Substitutions in an antibody Fv modelled against the protease Prp

The starting design is an antibody Fv that lies across the strands of Prp, a ribosomal processing cysteine protease from Eubacteriales, with its light chain reaching a neighbouring helix. All structures and outcomes are computed, so every statement about binding is a prediction from a modelled interface rather than a measurement.

Target sequence: MIRVTIMQDSLGEPVGFVTEGHAEYAEAGRDIICAAVSVLVLNAVNSVEQFTEDGFQAEQEQESGKIRFHFTEEPSVSGRLLIRSMILGLEQIQEEYGTDYLRLQFEEV

Starting design: VH: EVKLEESGGGLVQPGGSMKLSCVASGFTFSDLFMNWVRQSPEKGLDWVAEIGPEIFSHVTHYAESVKGRFTISRDDSKNSVYLQMNNLRPEDTGIYYCTPRESYGAYWGQGTLVTVSA VL: DVVMTQTPLSLPVSLGDQASISCRSSQSLSQFTRNSQLHWFLQKPGQSPKLLIYKASNRASGVPERFSGSGSGTDFTLKISRVEAEDLGVYFCSQSLFTPLTFGGGTKLEIK

Structure prediction before any mutation:
């Protein structure tokens, strides 16, 4: 199971996220759910970097494979939109395949 | 002006304890992953520990060689990060620096020397 | 941990020579962003490290144009087009994409 936790501010706006775990279906790199989640996450981070001037950090724990992203200053409207677009895609994957493969969670910070 | 100041080093016997401090000024500390990195002739630059920002519940990571002996902590209201070192060994000898991950190594203090010797 | 391998360990030069230092990582440093999270420092005797190049190819403020960085993914190069006496010291690479932070073993630039 892949878990994605979205950190939200007091207004419900996304300010960061953590992804962890792997899909149980991993077969020689043919895990469709893992690939779909990876593309959504990678595209969101690359888009924030390329299309906004927002300060952010993305990093990966080598041992666990856990990925963390956070804005390092108040995110722009565009930065928020790019992360909300990622969340929309993740919600659609969870709805299609169920929470046995992807669980999307929200935390207020 | 951005500034990092490490302090608290000195001479200590094996098995002893010591607490290092790092105070930052000229930038917002609370949104950053803060690191202790040490340097010795034998090991070069050697990562010791990292502590994350509040958004990640001050998550901590330690080098295997220091787990169970060292504790990293922070006080964001004082722009400070700390390293409690217990049960010190001669291989812990070195100059200890604090540095933010997000600065890409742009900000290093002068370091504080820790010498562990009988 | 991501292993950072620098070559050579020692690089003797004459003043005015071109110098080239290699850094290789055991994993790609551009997995989540297009910019590789690979950085270069110079440390002179008795001093703290000083940033020269960040994100593979960007010169830090005040760094002379004779320093240039290149590469992506796993293979990176620092070049000094004309070595000056002030350039002597130990050069390190580091990566900041993965936890833990990891550093190359250093390359000592010294006079023949």

Numbering is sequential along each chain and follows no antibody scheme. Heavy-chain Ile55 and Phe56 cover a largely nonpolar patch around target Met7, Val18 and His70. Light-chain Leu97 and Thr99 form backbone hydrogen bonds along target Gln60 and Gln62, while the first light-chain loop meets the target helix at Leu42, Asn46 and Glu49.

Step 1 changes light-chain Gln31 to Phe and Phe32 to Ile. The glutamine only grazes the target, whereas the original phenylalanine rests against target Leu42, Gln60 and Ile67. The pair is predicted to be harmless but brings no gain, and is not kept. The isoleucine retains those contacts and the new phenylalanine reaches target Leu42, suggesting that light-chain position 32 does not need a ring.

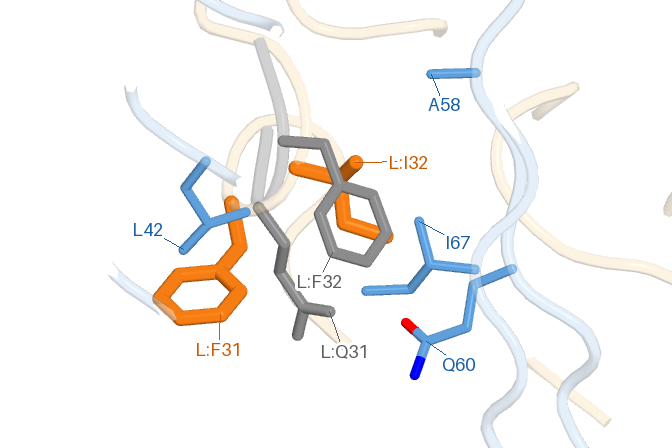
Light-chain Gln31 to Phe and Phe32 to Ile near target Leu42, Gln60 and Ile67, with old side chains gray, new ones orange and target residues blue. In every panel, a dashed line is a polar contact in that particular model; the text counts only contacts that most of the models share.

Step 2 changes heavy-chain Glu54 to Ala and light-chain Ser30 to Thr, where neither original residue has a lasting target contact. Predicted affinity is about the same, and the starting design stays. The replacements also make no steady contact, which probably explains the tolerance.

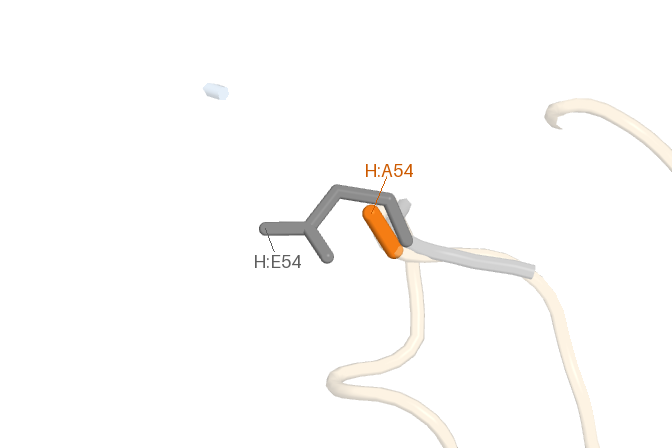
Heavy-chain Glu54 to Ala, with no target residue close enough to draw.

Step 3 changes light-chain Phe32 to Thr and Asn35 to Asp, replacing the ring against target Leu42 and Ile67 and an amide hydrogen-bonded to target Glu49. The variant ranks far lower. It cannot be placed reliably on the target, so its contacts are unknown, but lost nonpolar surface and repulsion between acids are plausible causes.

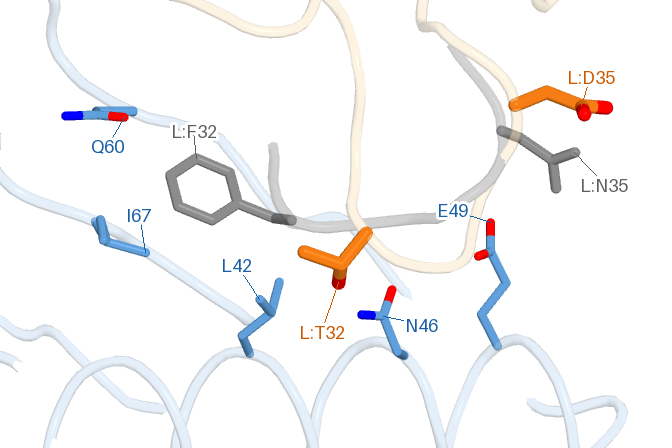
Light-chain Phe32 to Thr and Asn35 to Asp, laid onto the earlier pose near target Leu42, Glu49 and Ile67.

Step 4 pairs heavy-chain Ile55 to Val with light-chain Phe32 to Ile. The original isoleucine touches target Met7, Val15, His70 and Val109, and the phenylalanine target Leu42, Gln60 and Ile67. Predicted affinity increases, making this the best design so far. The smaller residues release target Val15 and Leu42, while heavy-chain Glu102 gains a hydrogen bond to target His70 and heavy-chain Glu50 no longer sits near the like charge of target Glu59. The benefit may come from the Fv settling differently.

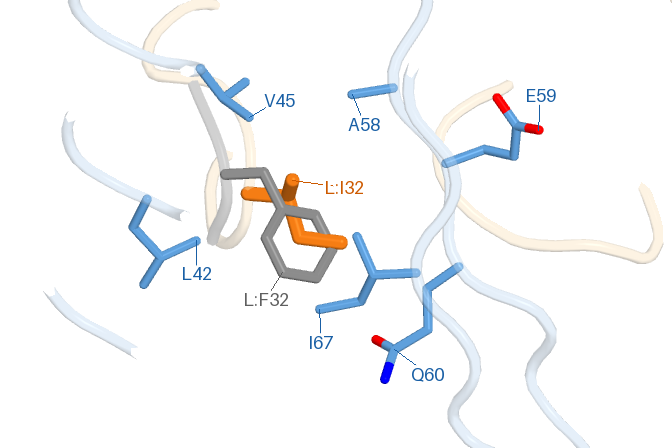
Light-chain Phe32 to Ile near target Leu42, Gln60 and Ile67.

Step 5 changes heavy-chain Asp31 to Arg and light-chain Asn58 to Lys. The aspartate touches target Thr72 and bonds through its backbone to target His70; the asparagine has no steady contact. The pair is predicted to be helpful and joins the step 4 substitutions in the best design so far. The arginine keeps those contacts, reaches target Glu73 and forms a salt bridge with target Glu74. The new lysine stays out of contact, but light-chain Lys55 now pairs with target Glu49. Better charge matching is the likely reason, although neither substitution is tested alone.

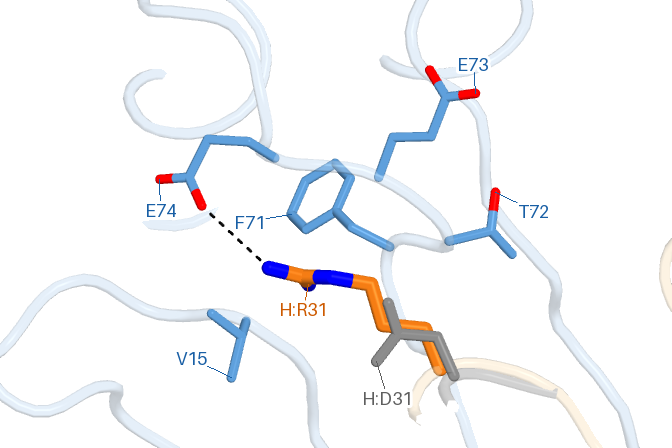
Heavy-chain Asp31 to Arg near target Thr72, Glu73 and Glu74.

Step 6 changes heavy-chain Arg101 to Gly and Glu102 to Arg. Both originals touch target Gln57; the arginine also meets target Glu59, and the glutamate hydrogen-bonds to target His70. Predicted affinity decreases sharply. The glycine loses contact, and the new arginine pairs with target Glu59 but lies near target Arg68. That repulsion and the lost contacts probably outweigh the added salt bridge.

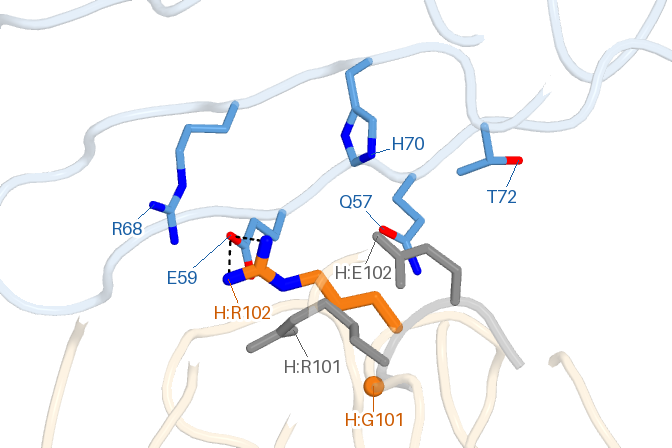
Heavy-chain Arg101 to Gly and Glu102 to Arg near target Gln57, Glu59, Arg68 and His70.

Step 7 changes heavy-chain Phe56 to Arg and Tyr104 to Asp. The phenylalanine nestles among target Met7, Val18, Arg68 and His70, while the tyrosine skims target Phe56 and Gln57. This is predicted to be very harmful. The arginine bonds to target Glu59 and His70, but leaves Met7 and Val18 and approaches the positive Arg68. Polar bonds appear to be a poor exchange for covering this patch.

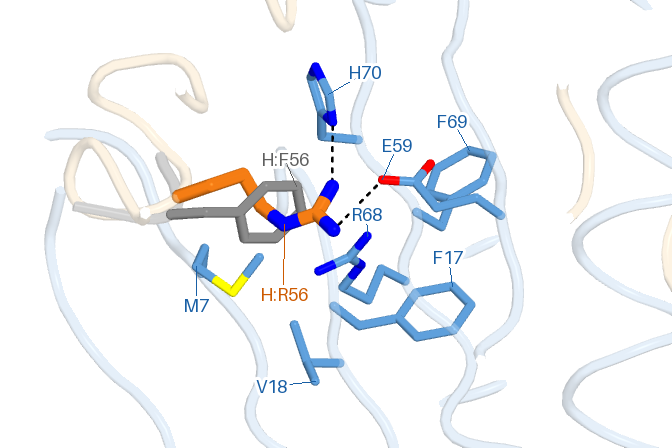
Heavy-chain Phe56 to Arg near target Met7, Val18, Glu59 and Arg68.

Step 8 combines heavy-chain Phe56 to Tyr, on that same patch, with light-chain Leu97 to Phe, where the leucine bonds to target Gln60 only through the backbone. The design ranks lower. The tyrosine hydrogen-bonds to target Phe69 and His70 but loses Met7, and the new phenylalanine lies along target Ala58 to Gln60. Burying a hydroxyl or fitting the larger ring may cost more than these contacts return.

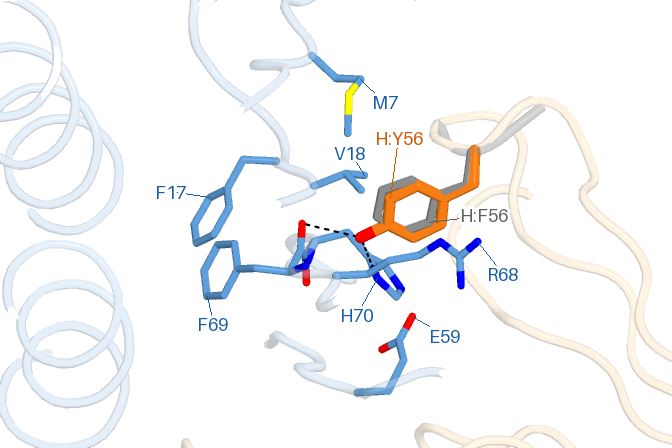
Heavy-chain Phe56 to Tyr near target Met7, Phe69 and His70.

Step 9 changes heavy-chain Val59 to Met and light-chain Phe98 to His. The valine just brushes target Arg68, and the phenylalanine leans on target Gln60. Predicted affinity decreases. The methionine sits against target Arg68, while the histidine trades target Gln60 for a hydrogen bond to Gln62. Losing that packing may matter, but the contacts give no clear explanation.

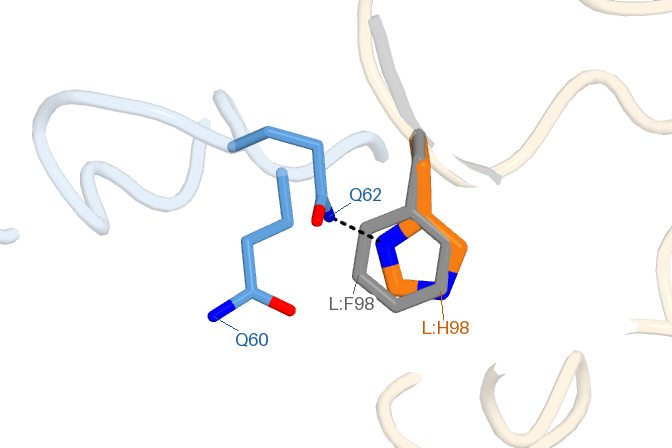
Light-chain Phe98 to His near target Gln60 and Gln62.

Step 10 changes heavy-chain Phe56 to Tyr and light-chain Phe98 to Pro, replacing the rings on the target's Met7 patch and Gln60, respectively. The result ranks far lower than the best design so far. The tyrosine makes the same hydrogen bonds as before and this time keeps target Met7, so losing that contact cannot explain both results. The proline touches target Gln60 and Gln62, but may strain a loop that relies on backbone pairing.

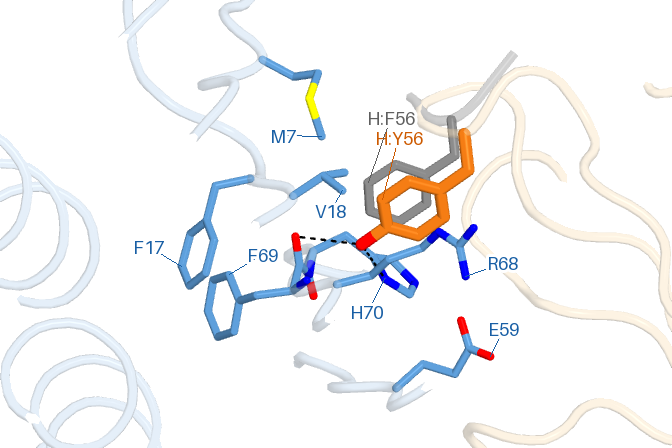
Heavy-chain Phe56 to Tyr near target Met7, Val18, Phe69 and His70.

Step 11 changes heavy-chain Leu32 to Met and light-chain Asn35 to Ser, where the originals touch target Thr72 and Glu49, respectively. The substitutions are predicted to be harmless, without a gain, and are not carried forward. The methionine keeps its contact and the serine still hydrogen-bonds to target Glu49, so a small neutral donor seems sufficient.

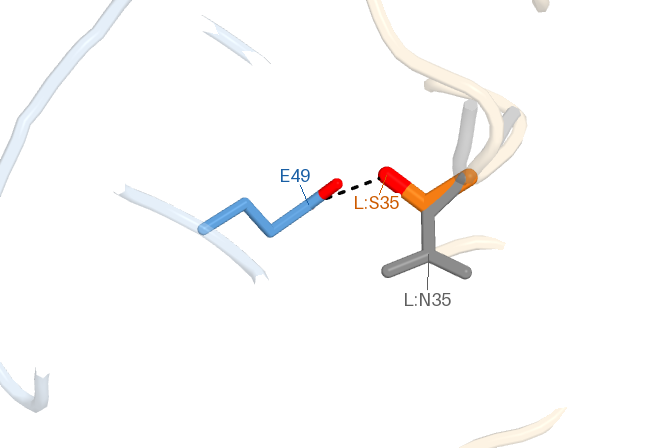
Light-chain Asn35 to Ser near target Glu49.

Step 12 changes heavy-chain Thr28 to Arg and Arg101 to His. The threonine hardly reaches target Thr72 and Glu73, whereas the original arginine lies against target Gln57 and Glu59. The pair is predicted to be harmful. Both replacements make only glancing contact, and heavy-chain His61 loses its hydrogen bond to target Glu61. Histidine may lack the reach and charge that suit this acidic strand.

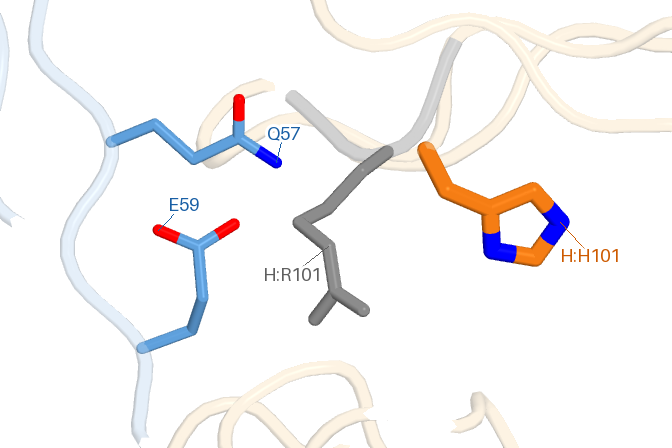
Heavy-chain Arg101 to His near target Gln57 and Glu59.

Step 13 changes light-chain Thr33 to Tyr and Asn35 to Asp. The threonine sits loosely between the target's helix and strand, and the asparagine bonds to target Glu49. Predicted affinity decreases. Although the tyrosine meets target Phe56 and bonds to the backbone of target Ala58, the aspartate puts a negative charge beside target Glu49. Repulsion there would fit step 3 as well.

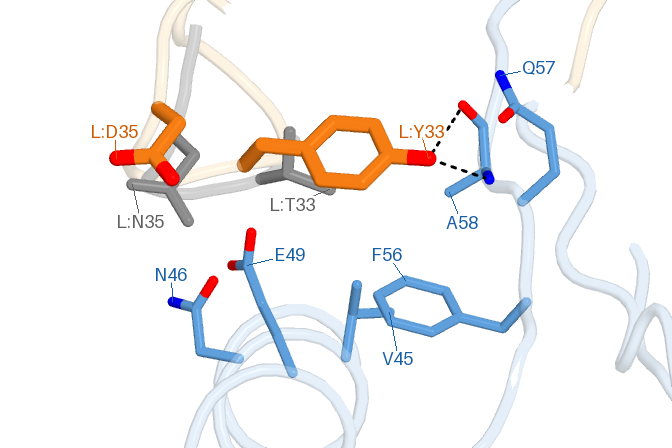
Light-chain Thr33 to Tyr and Asn35 to Asp near target Glu49, Phe56 and Ala58.

Step 14 changes heavy-chain Pro53 to Ser and light-chain Ser96 to Asp. The proline rests on target His70, and the original serine makes a backbone hydrogen bond to target Gln57. The variant ranks far lower. Both interactions disappear, and heavy-chain Glu50 again approaches target Glu59. Lost packing and extra negative charge near that strand may both contribute.

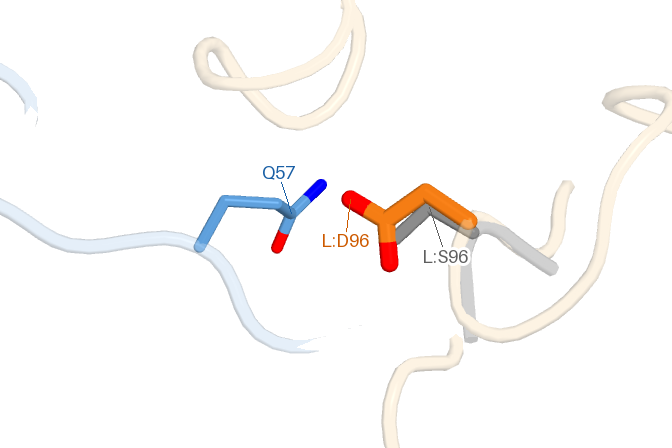
Light-chain Ser96 to Asp near target Gln57.

Step 15 changes heavy-chain Arg31 to Asp and light-chain Leu97 to Tyr. The arginine pairs with target Glu74, and the leucine's backbone with target Gln60. The combination is predicted to be harmful. The tyrosine adds packing and a hydrogen bond at target Gln60, but the salt bridges to target Glu74 and Glu49 vanish. This fits a role for charge, although an aromatic light-chain residue 97 also accompanies the decline in step 8.

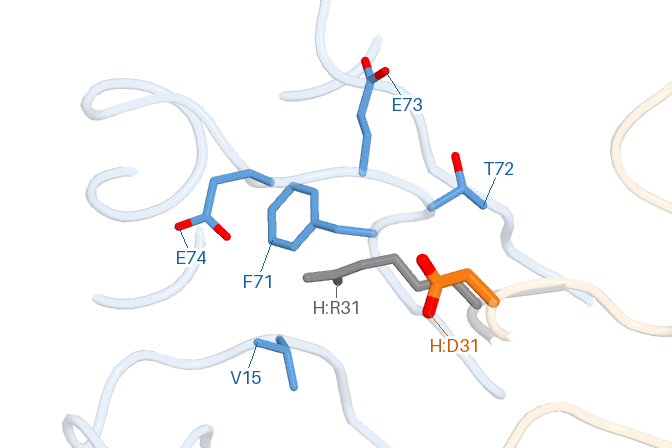
Heavy-chain Arg31 to Asp near target Thr72, Glu73 and Glu74.

Step 16 changes heavy-chain Arg31 to Asn and Phe33 to Ile, replacing the partner of target Glu74 and a ring spanning target Glu59 and His70. Predicted affinity decreases. The asparagine bonds to the backbone of target Thr72 but forms no salt bridge, and the isoleucine shifts from target Glu59 to Gln57. Heavy-chain Glu102 also loses hold of target His70, so several losses probably combine.

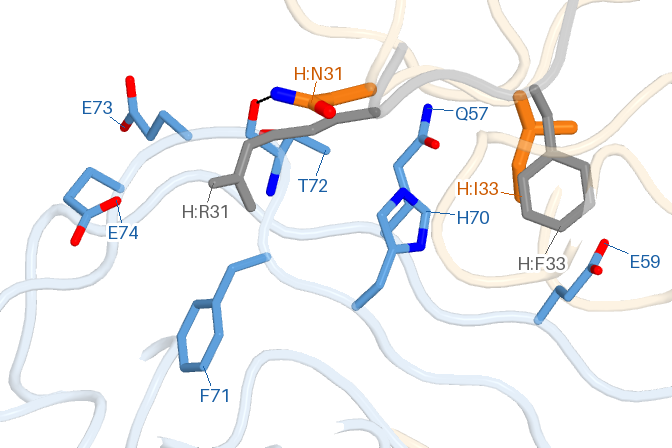
Heavy-chain Arg31 to Asn and Phe33 to Ile near target Gln57, Glu59, His70 and Glu74.

Step 17 changes heavy-chain Phe33 to Leu and Val59 to Trp. The phenylalanine contacts target Glu59 and His70, while the valine scarcely meets target Arg68. The design ranks lower. The tryptophan lies against target Arg68, but the leucine only grazes target Glu59, and neither it nor heavy-chain Glu102 holds target His70. Added bulk nearby apparently cannot make up for those losses.

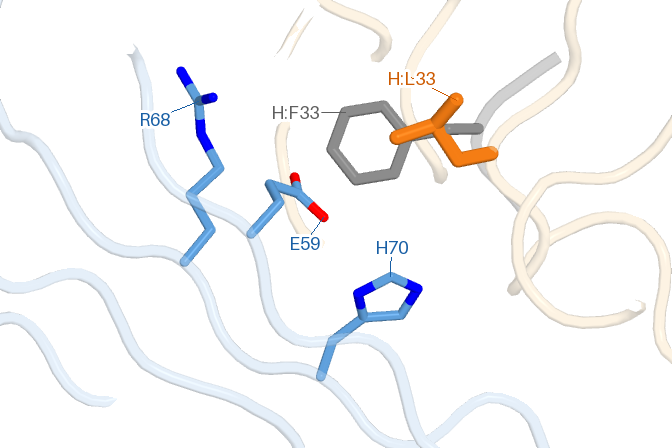
Heavy-chain Phe33 to Leu near target Glu59, Arg68 and His70.

The best design overall comes from step 5 and carries heavy-chain Asp31 to Arg and Ile55 to Val with light-chain Phe32 to Ile and Asn58 to Lys. It ranks higher than the start, and its interface is predicted with confidence.

Final design: VH: EVKLEESGGGLVQPGGSMKLSCVASGFTFSRLFMNWVRQSPEKGLDWVAEIGPEVFSHVTHYAESVKGRFTISRDDSKNSVYLQMNNLRPEDTGIYYCTPRESYGAYWGQGTLVTVSA VL: DVVMTQTPLSLPVSLGDQASISCRSSQSLSQITRNSQLHWFLQKPGQSPKLLIYKASKRASGVPERFSGSGSGTDFTLKISRVEAEDLGVYFCSQSLFTPLTFGGGTKLEIK

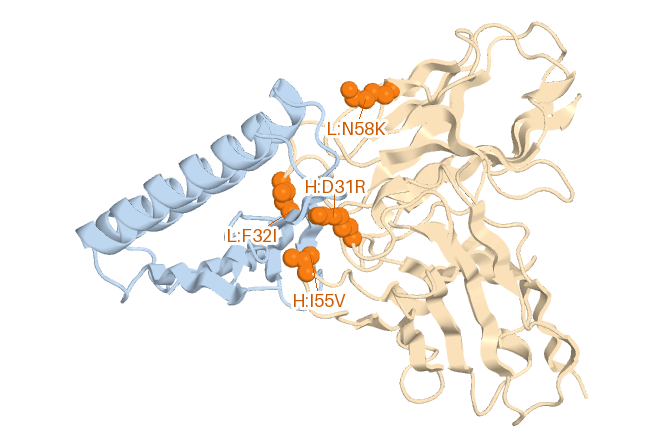
The final complex, with the target pale blue, the binder pale orange and side chains that differ from the start as orange spheres.

The predictions favor a binder that covers the target's Met7 and His70 region with nonpolar side chains: heavy-chain Phe33, Pro53, Val55 and Phe56, supported by a hydrogen bond from heavy-chain Glu102. They also favor long positive side chains near the target's acids, with heavy-chain Arg31 at Glu74, heavy-chain Arg101 at Glu59 and light-chain Lys55 at Glu49. In the light chain, they suit a hydrophobic residue at 32, a neutral hydrogen-bond donor at 35, and an unchanged Ser96 to Thr99 segment whose backbone pairs with the target.

They disfavor aspartate at light-chain 35 or 96, aromatic residues at light-chain 97, histidine or proline at light-chain 98, polar groups at heavy-chain 56, and smaller side chains at heavy-chain 31, 33 or 101. Because the substitutions come in pairs, each of these preferences remains an inference.